Walking through nanobody mutations against the toxin ToxN

The target is ToxN, the toxin of a type III toxin-antitoxin system from Pasteurellaceae.

Target sequence: MNDKLKLYRVTDHYLDFLREVKPKIPMNKDNGKNRPFVGIVLSINGMKYIAPLSSKKGKGQSDFKVKIGNEQKATVRFAYMFPLVNSALVDIDYTKEFQLDFKYTALLINEDLYINQHKDRIHEIATKTYTNTVTKRFGFENFCRDFAKLEDRSKSYIME

Starting nanobody, numbered sequentially along the chain: QVQLVESGGGLVQAGGSLRLSCAASGRTSGILAMGWFRQAPGKEREFVAVVLWDGGRTDYAHSVKGRFTISRDNAKNTVYLQMNSLKPEDTAVYYCAVLGGGPDGRTYLYWGQGTQVTVSS

Predicted structure:
Amino acid sequence: MNDKLKLYRVTDHYLDFLREVKPKIPMNKDNGKNRPFVGIVLSINGMKYIAPLSSKKGKGQSDFKVKIGNEQKATVRFAYMFPLVNSALVDIDYTKEFQLDFKYTALLINEDLYINQHKDRIHEIATKTYTNTVTKRFGFENFCRDFAKLEDRSKSYIME
Amino acid sequence: QVQLVESGGGLVQAGGSLRLSCAASGRTSGILAMGWFRQAPGKEREFVAVVLWDGGRTDYAHSVKGRFTISRDNAKNTVYLQMNSLKPEDTAVYYCAVLGGGPDGRTYLYWGQGTQVTVSS
């Protein structure tokens, strides 16, 4: 039995902190070209992780396809998940988001509904991705983030 | 591809109530959400309320929470906005919006023509 999953953003400060050791960690800002990071939070191996929700149609074994109707509209990408602490999480202000971009926000919430209809599958893929990566099985370490290094980095994070 | 017809606008005294309706017709399979926006003269169109077609989740602008209630009738492809405790600041053209699927598999936002709400002091 898995608790309800919730969408979150992440503070710039925490993302910058991780990027100091792993430059491929995303930024929230890209001169208006990309949307801020959004993801779902999971507990994996006693650690809090966030897995990005991407509008790209990923089809890998570390991906969960998010559908609206019968069509994939997004992907939860566990290869790119990273650990974090509660102080790095930012709640989504949906009233503000609807004002900024109604279409995107309505799609996001429909995706959230689908995600919560598949919590057990999501946890299964996330745990498999983590375990295979840290034990270096089936080549997962070649395309996933270095979870162990990021976990060490996350432990030294001090909220200001 | 989707036509929206708003109704229920008009002139009302401050403190009064109005109920707006918006019926969607045409290509109505695949509606994902319906909502209301408003635009006062000289201002940008602002979000008022939304209801998600699956699950029925609602969200509201902070300025209308507790006073306005959005509801849906999925069988009639219709959304309603019950507006209570109206204030002069609520005066605007109210637009219905629907998020739905187009023939190319993409998702589109369709707008109604609007209905005037005027709240006199």

All structures and binding effects described here come from computer modelling, and none has been measured.

The first design carries Arg57Lys, in the nanobody's CDR2 loop, and its predicted affinity is far lower. Arginine rests against the target's Ile109, and lysine does too, but its positive charge lies near the target's Lys4. Repulsion between like charges may contribute, as may the loss of arginine's broad, flat guanidinium group. The starting sequence remains the working design.

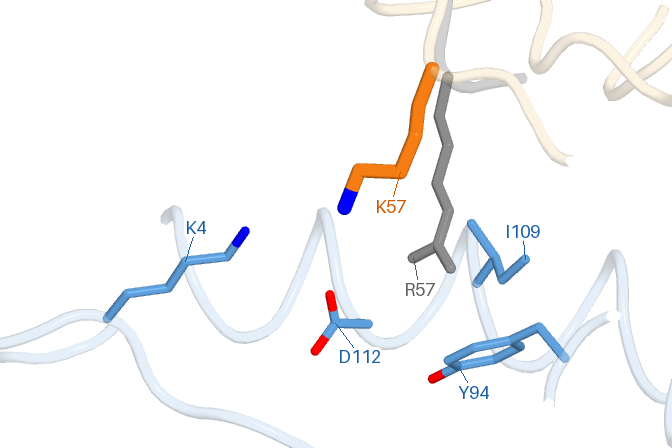
Arg57Lys is shown with target Lys4, Tyr94, Ile109 and Asp112, with the old side chain in gray, the new one in orange and target residues in blue. The close-ups each come from a single predicted structure, whose polar contacts are dashed; the text follows the consensus of the predictions, so the two can differ.

With Gly101Ile, in CDR3, predicted binding is improved. Glycine has no side chain and makes no lasting contact, whereas isoleucine meets Ile68 on a target strand. Covering one hydrophobic side chain with another is a likely source of the gain. The binder's Leu52 also reaches target Asn110 and its Leu99 reaches target Ala106, although its Thr107 stops leaning on target Lys103. This becomes the working design.

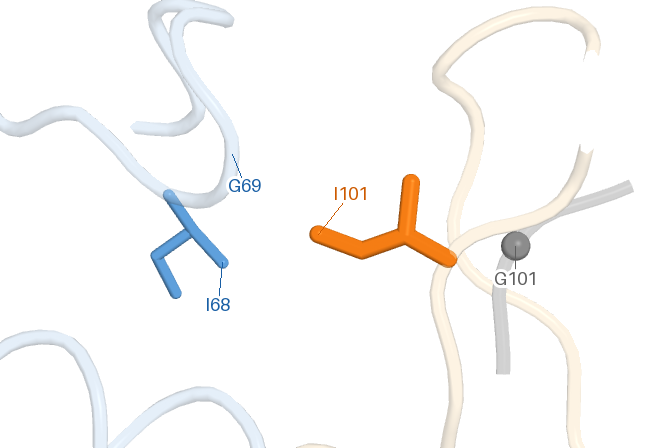
Gly101Ile is shown with target Ile68 and Gly69.

Leu52Phe and Arg57Ser together, both in CDR2, make the nanobody less likely to bind, by the model. Phenylalanine keeps leucine's contacts with target Ile109 and Asn110 and adds Phe98 and Ala106. Serine, much shorter than arginine, loses target Ile109, and the binder's His62 leaves target Thr95. The ring's wider reach does not rescue the pair, though the two effects cannot be separated. Neither mutation is kept.

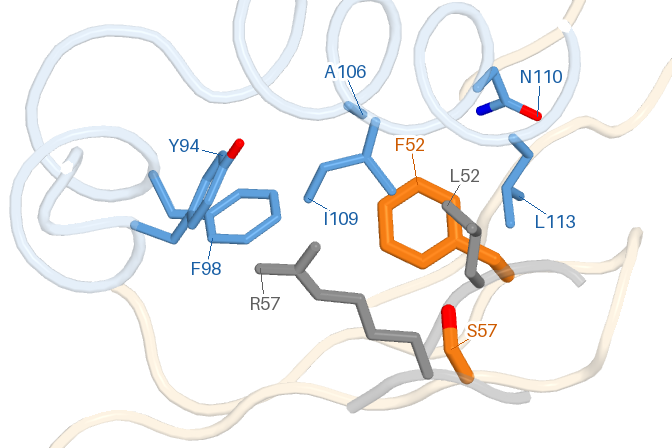
Leu52Phe and Arg57Ser are shown with target Tyr94, Phe98, Ala106, Ile109, Asn110 and Leu113.

Next come Val50Pro and Leu52Trp, again in CDR2, and predicted binding is sharply reduced. In the working design, Val50 sits against target Phe98 and Phe102, and Leu52 against Ile109 and Asn110. The model cannot place the mutant reliably, so there are no new contacts to interpret. Proline might distort the backbone and tryptophan might crowd the target helix, but both ideas are conjecture. The working design stands.

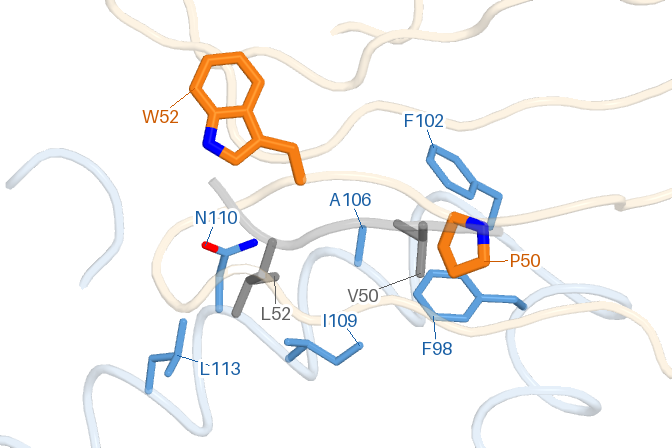
Val50Pro and Leu52Trp are shown with target Phe98, Phe102, Ala106, Ile109, Asn110 and Leu113.

A design combining Ala33Phe in CDR1 with Val50Phe has much lower predicted affinity. Ala33 only grazes target Ala106, while its replacement lies against both Ala106 and Phe102. Phe50 trades valine's partners, target Phe98 and Phe102, for Ile109. Other contacts form elsewhere, but the binder's framework residue Phe47 loses target Phe102 and Gln99, including its backbone hydrogen bond to the latter. The added rings may shift how the nanobody sits on the helix. Both mutations are dropped.

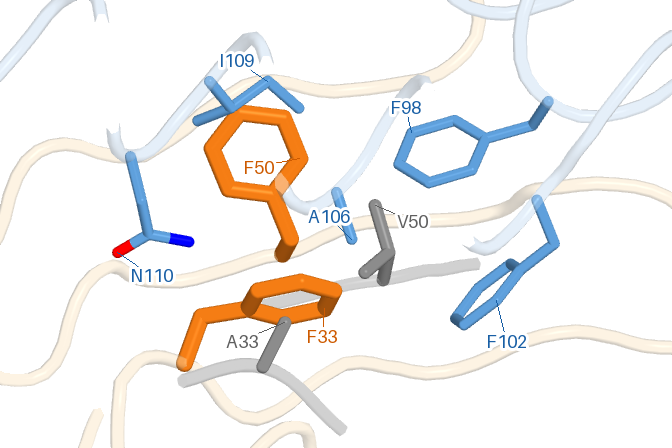
Ala33Phe and Val50Phe are shown with target Phe98, Phe102, Ala106, Ile109 and Asn110.

For Thr107Leu with Leu109Glu, both in CDR3, predicted affinity is higher. The binder's Thr107 touches target Leu107 and hydrogen-bonds through its backbone to target Lys103. The new leucine gives up that bond but nestles against both residues, a reasonable match for a hydrophobic neighbour and a lysine's long carbon chain. Glu109 keeps the old leucine's contact with target Phe102, and its negative charge may suit the nearby Lys103, although no salt bridge is seen.

Further away, the binder's Leu32 gains a backbone hydrogen bond to target Asn110 and its Leu52 reaches target Leu113. Target Phe102 exchanges the binder's Phe47 and Val50 for Ala97. Neither mutation can be credited alone, and both enter the working design.

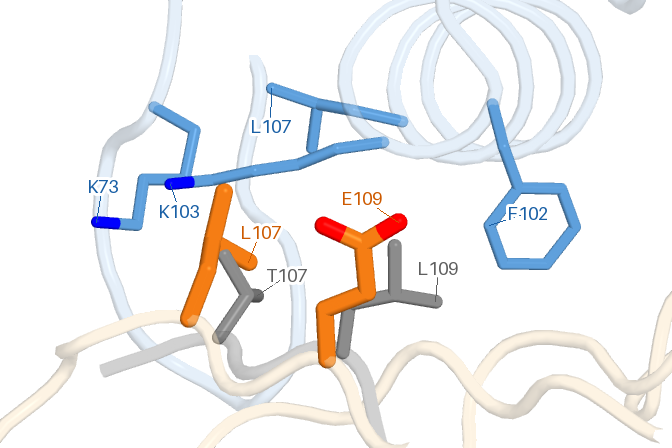
Thr107Leu and Leu109Glu are shown with target Lys73, Phe102, Lys103 and Leu107.

Gly56Ser, in CDR2, leaves predicted binding essentially unchanged. Glycine makes no persistent contact, and serine merely brushes target Leu113. The binder's Phe37 picks up target Phe98 and its Glu109 picks up target Lys103, while its Leu32 and Asp54 lose target Asn110 and Leu113, respectively. This position seems peripheral enough to accept a small polar group, and the working design keeps glycine.

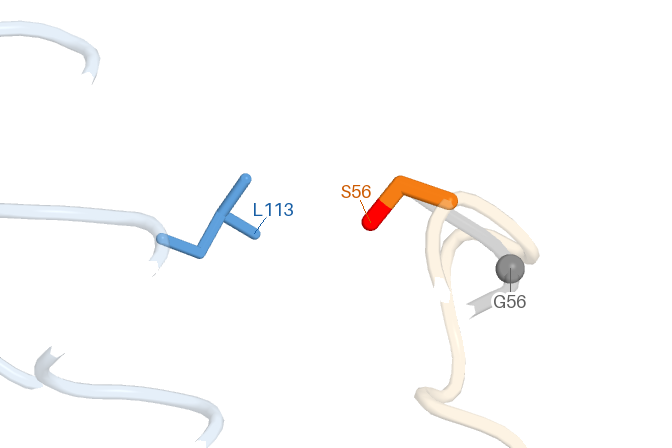
Gly56Ser is shown with target Leu113.

Met34Asn, in CDR1, lowers predicted affinity. Methionine has no regular partner on the target, and asparagine only skims target Phe102, so direct contacts explain little. This position usually points into a nanobody's core, where a polar replacement could unsettle the loops. In keeping with an indirect effect, the binder's Leu52 loses target Asn110 and Leu113, and its Arg57 loses a salt bridge to target Asp112 that is present in the working design. Met34 stays.

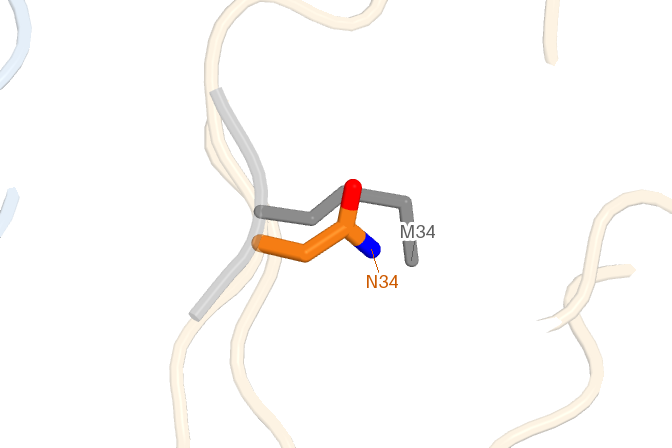
Met34Asn is shown alone, as no target residue is close enough to be drawn.

When Val50Leu is paired with Gly105Leu in CDR3, the model makes the nanobody far less likely to bind. Leu50 keeps valine's contact with target Phe98 and adds Phe102. Leu105 retains glycine's backbone hydrogen bond to target Lys73 and also touches Glu71. However, the binder's Leu32 parts from target Asn110, and its Arg45 loses a backbone hydrogen bond to target Gln99. Extra bulk at either site could disturb the fit, and glycine's flexibility may matter to the loop. The pair is set aside.

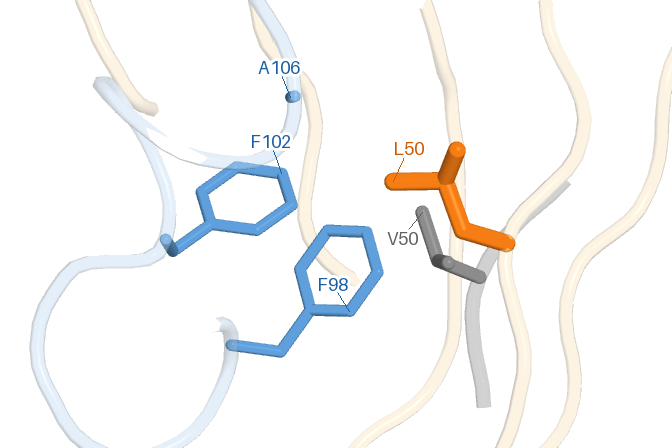
Val50Leu is shown with target Phe98, Phe102 and Ala106.

With Leu52Ser, predicted affinity is about the same. Leucine lies against target Ile109, Asn110 and Leu113, all of which serine only just reaches. Some other contacts fade, but the binder's Arg57 gains target Leu113, its Asp59 gains target Tyr94, and its His62 hydrogen-bonds to target Asp93. These adjustments may compensate, and a well-connected residue proves replaceable in the model. With no clear gain, the working design retains Leu52.

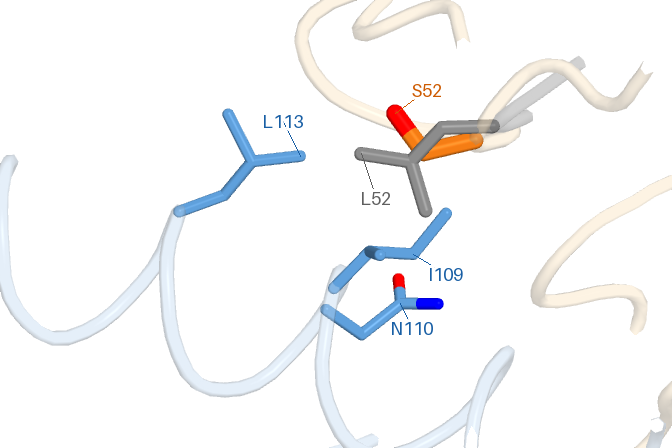
Leu52Ser is shown with target Ile109, Asn110 and Leu113.

Val50Ile and Asp59Lys, both in CDR2, reduce predicted binding. Isoleucine touches target Phe98 just as valine does. Lysine reverses the charge at position 59 and leaves aspartate's partner, target Phe98, for Tyr94 and Ile109. The binder's Leu32 also loses target Asn110. Either mutation could be responsible: every design replacing Val50 has fared worse, but always with another mutation present. Neither is carried forward.

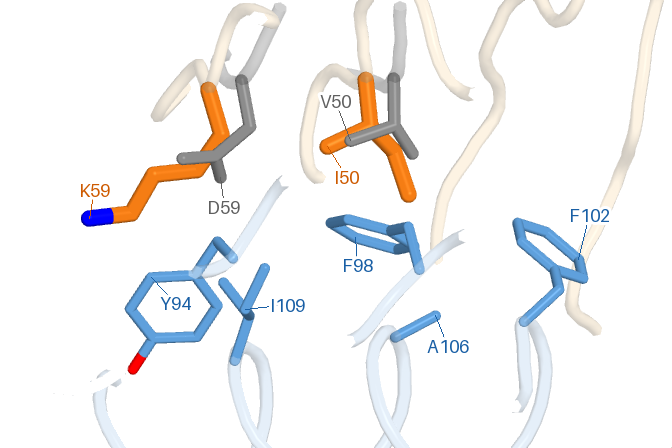
Val50Ile and Asp59Lys are shown with target Tyr94, Phe98, Phe102, Ala106 and Ile109.

Arg57Val gives a large drop in predicted affinity. In the working design, arginine stretches along target Tyr94 and Ile109 and forms the salt bridge with Asp112. Valine, short and uncharged, does none of this and makes only glancing contact with target Leu113. Since lysine also fares badly, as does the design containing serine, the site appears to need arginine's reach and shape as well as its charge. Arg57 remains.

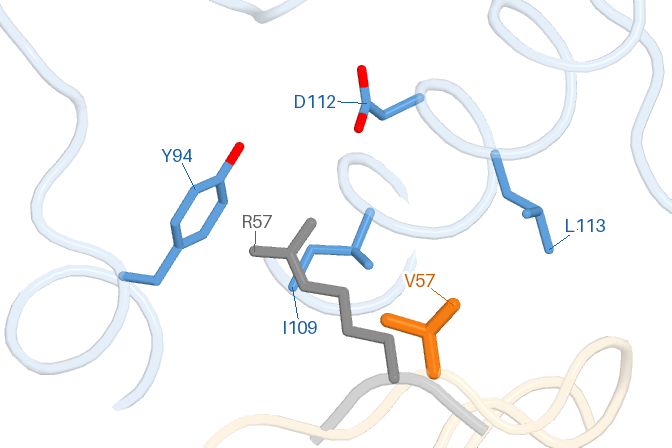
Arg57Val is shown with target Tyr94, Ile109, Asp112 and Leu113.

The design with Leu107Trp, in CDR3, is much less likely to bind, by the model. Tryptophan touches the same target residues as leucine, Lys103 and Leu107. The losses lie elsewhere: the hydrogen bond from binder Leu32 to target Asn110, the contact of binder Asp54 with target Leu113, and the salt bridge of binder Arg57. The large ring may push the nanobody out of position, so leucine is retained.

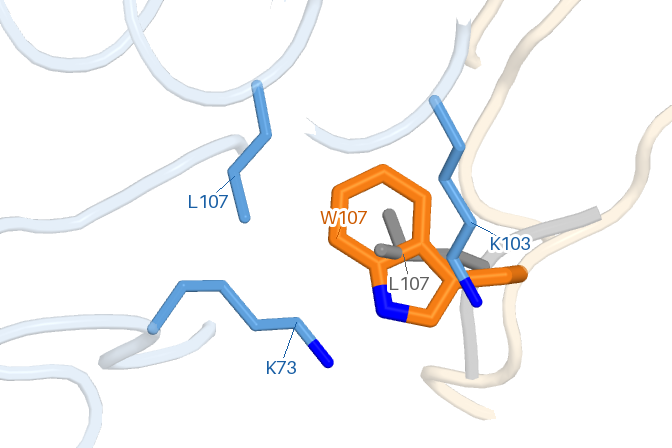
Leu107Trp is shown with target Lys73, Lys103 and Leu107.

Ala33Trp in CDR1, together with Pro103Asn in CDR3, produces no real change in predicted binding. Where alanine is at the edge of contact, tryptophan spreads across target Phe98, Phe102, Ala106 and Ile109, and hydrogen-bonds to Asn110 and the backbone of Ala106. Asn103 gives up proline's faint contact with target Glu71. Meanwhile, the binder's Leu32 loses target Asn110 and its Leu52 loses target Ile109, so tryptophan may largely be taking over its neighbours' roles. A ring evidently can fit at position 33, but the working design stays as it is.

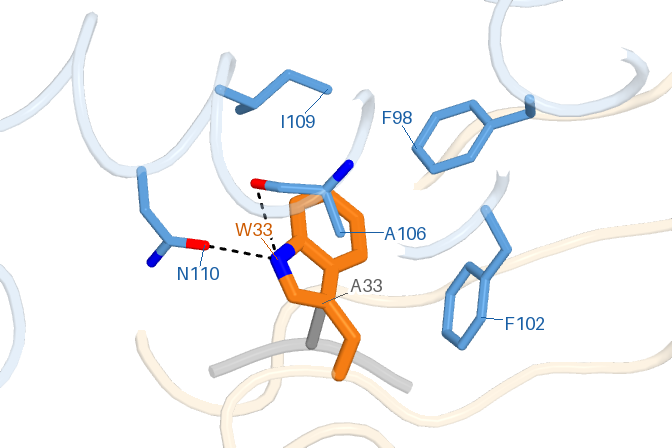
Ala33Trp is shown with target Phe98, Phe102, Ala106, Ile109 and Asn110.

With Leu32His in CDR1 and Asp54Thr in CDR2, predicted binding is greatly reduced. Histidine keeps leucine's contact with target Ile68 but loses Asn110, backbone hydrogen bond included. Threonine scarcely reaches target Leu113, against which aspartate rests. The binder's Leu99 also loses target Ala106 and Leu107. Other designs lose the Asn110 bond with no predicted penalty, so the wider loosening is a more plausible explanation. Neither mutation is adopted.

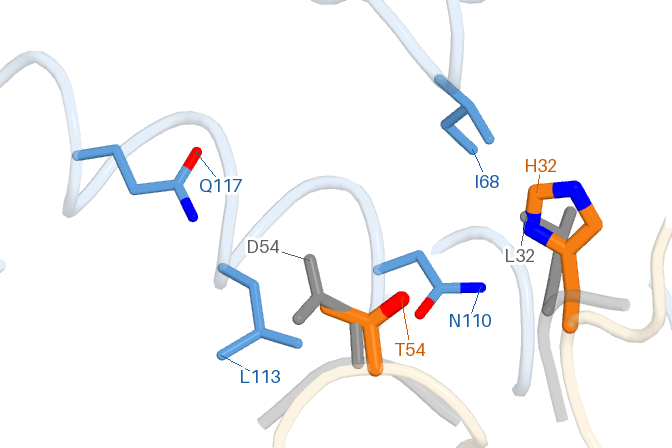
Leu32His and Asp54Thr are shown with target Ile68, Asn110, Leu113 and Gln117.

The best design overall carries Gly101Ile, Thr107Leu and Leu109Glu. Its predicted affinity is far higher than that of the starting nanobody, and its interface is modelled with confidence.

Final sequence: QVQLVESGGGLVQAGGSLRLSCAASGRTSGILAMGWFRQAPGKEREFVAVVLWDGGRTDYAHSVKGRFTISRDNAKNTVYLQMNSLKPEDTAVYYCAVLGIGPDGRLYEYWGQGTQVTVSS

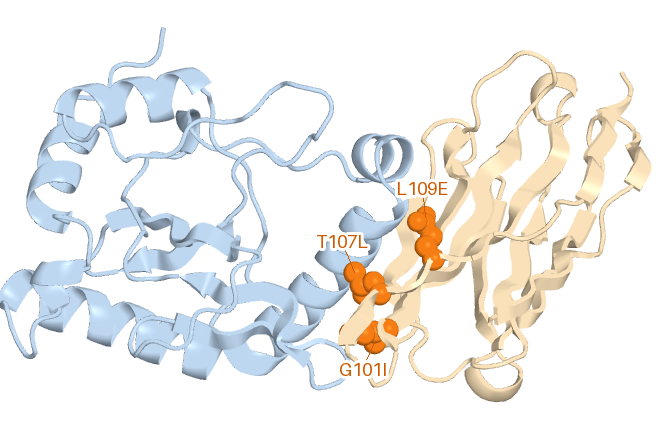
The final complex is shown with the target in pale blue, the binder in pale orange and the side chains that differ from the start as orange spheres.

The predictions favor a binder that covers the target's helical surface from Tyr94 to Leu113 and reaches the strand residues Ile68, Glu71 and Lys73. In CDR3, they favor medium-sized aliphatic side chains: Ile101 beside target Ile68, and leucine at 107, paired with Glu109, against target Lys103 and Leu107. Arginine is preferred at binder position 57, facing target Tyr94, Ile109 and Asp112. The binder's Phe37, Phe47, Val50 and Leu99 supply hydrophobic cover around target Phe98 and Phe102, while backbone hydrogen bonds from its Arg45, Phe47, Tyr60 and Gly105 hold target Gln99, Thr95 and Lys73. Binder positions 52 and 56 each tolerate serine.

The predictions argue against replacing the binder's Arg57, putting tryptophan at 107 or putting polar asparagine at 34. Less certainly, because these mutations come in pairs, they discourage replacing Val50 or changing Leu32 and Asp54 together. Added bulk appears to help where it covers an open hydrophobic patch, and to offer little or do harm where it displaces existing contacts.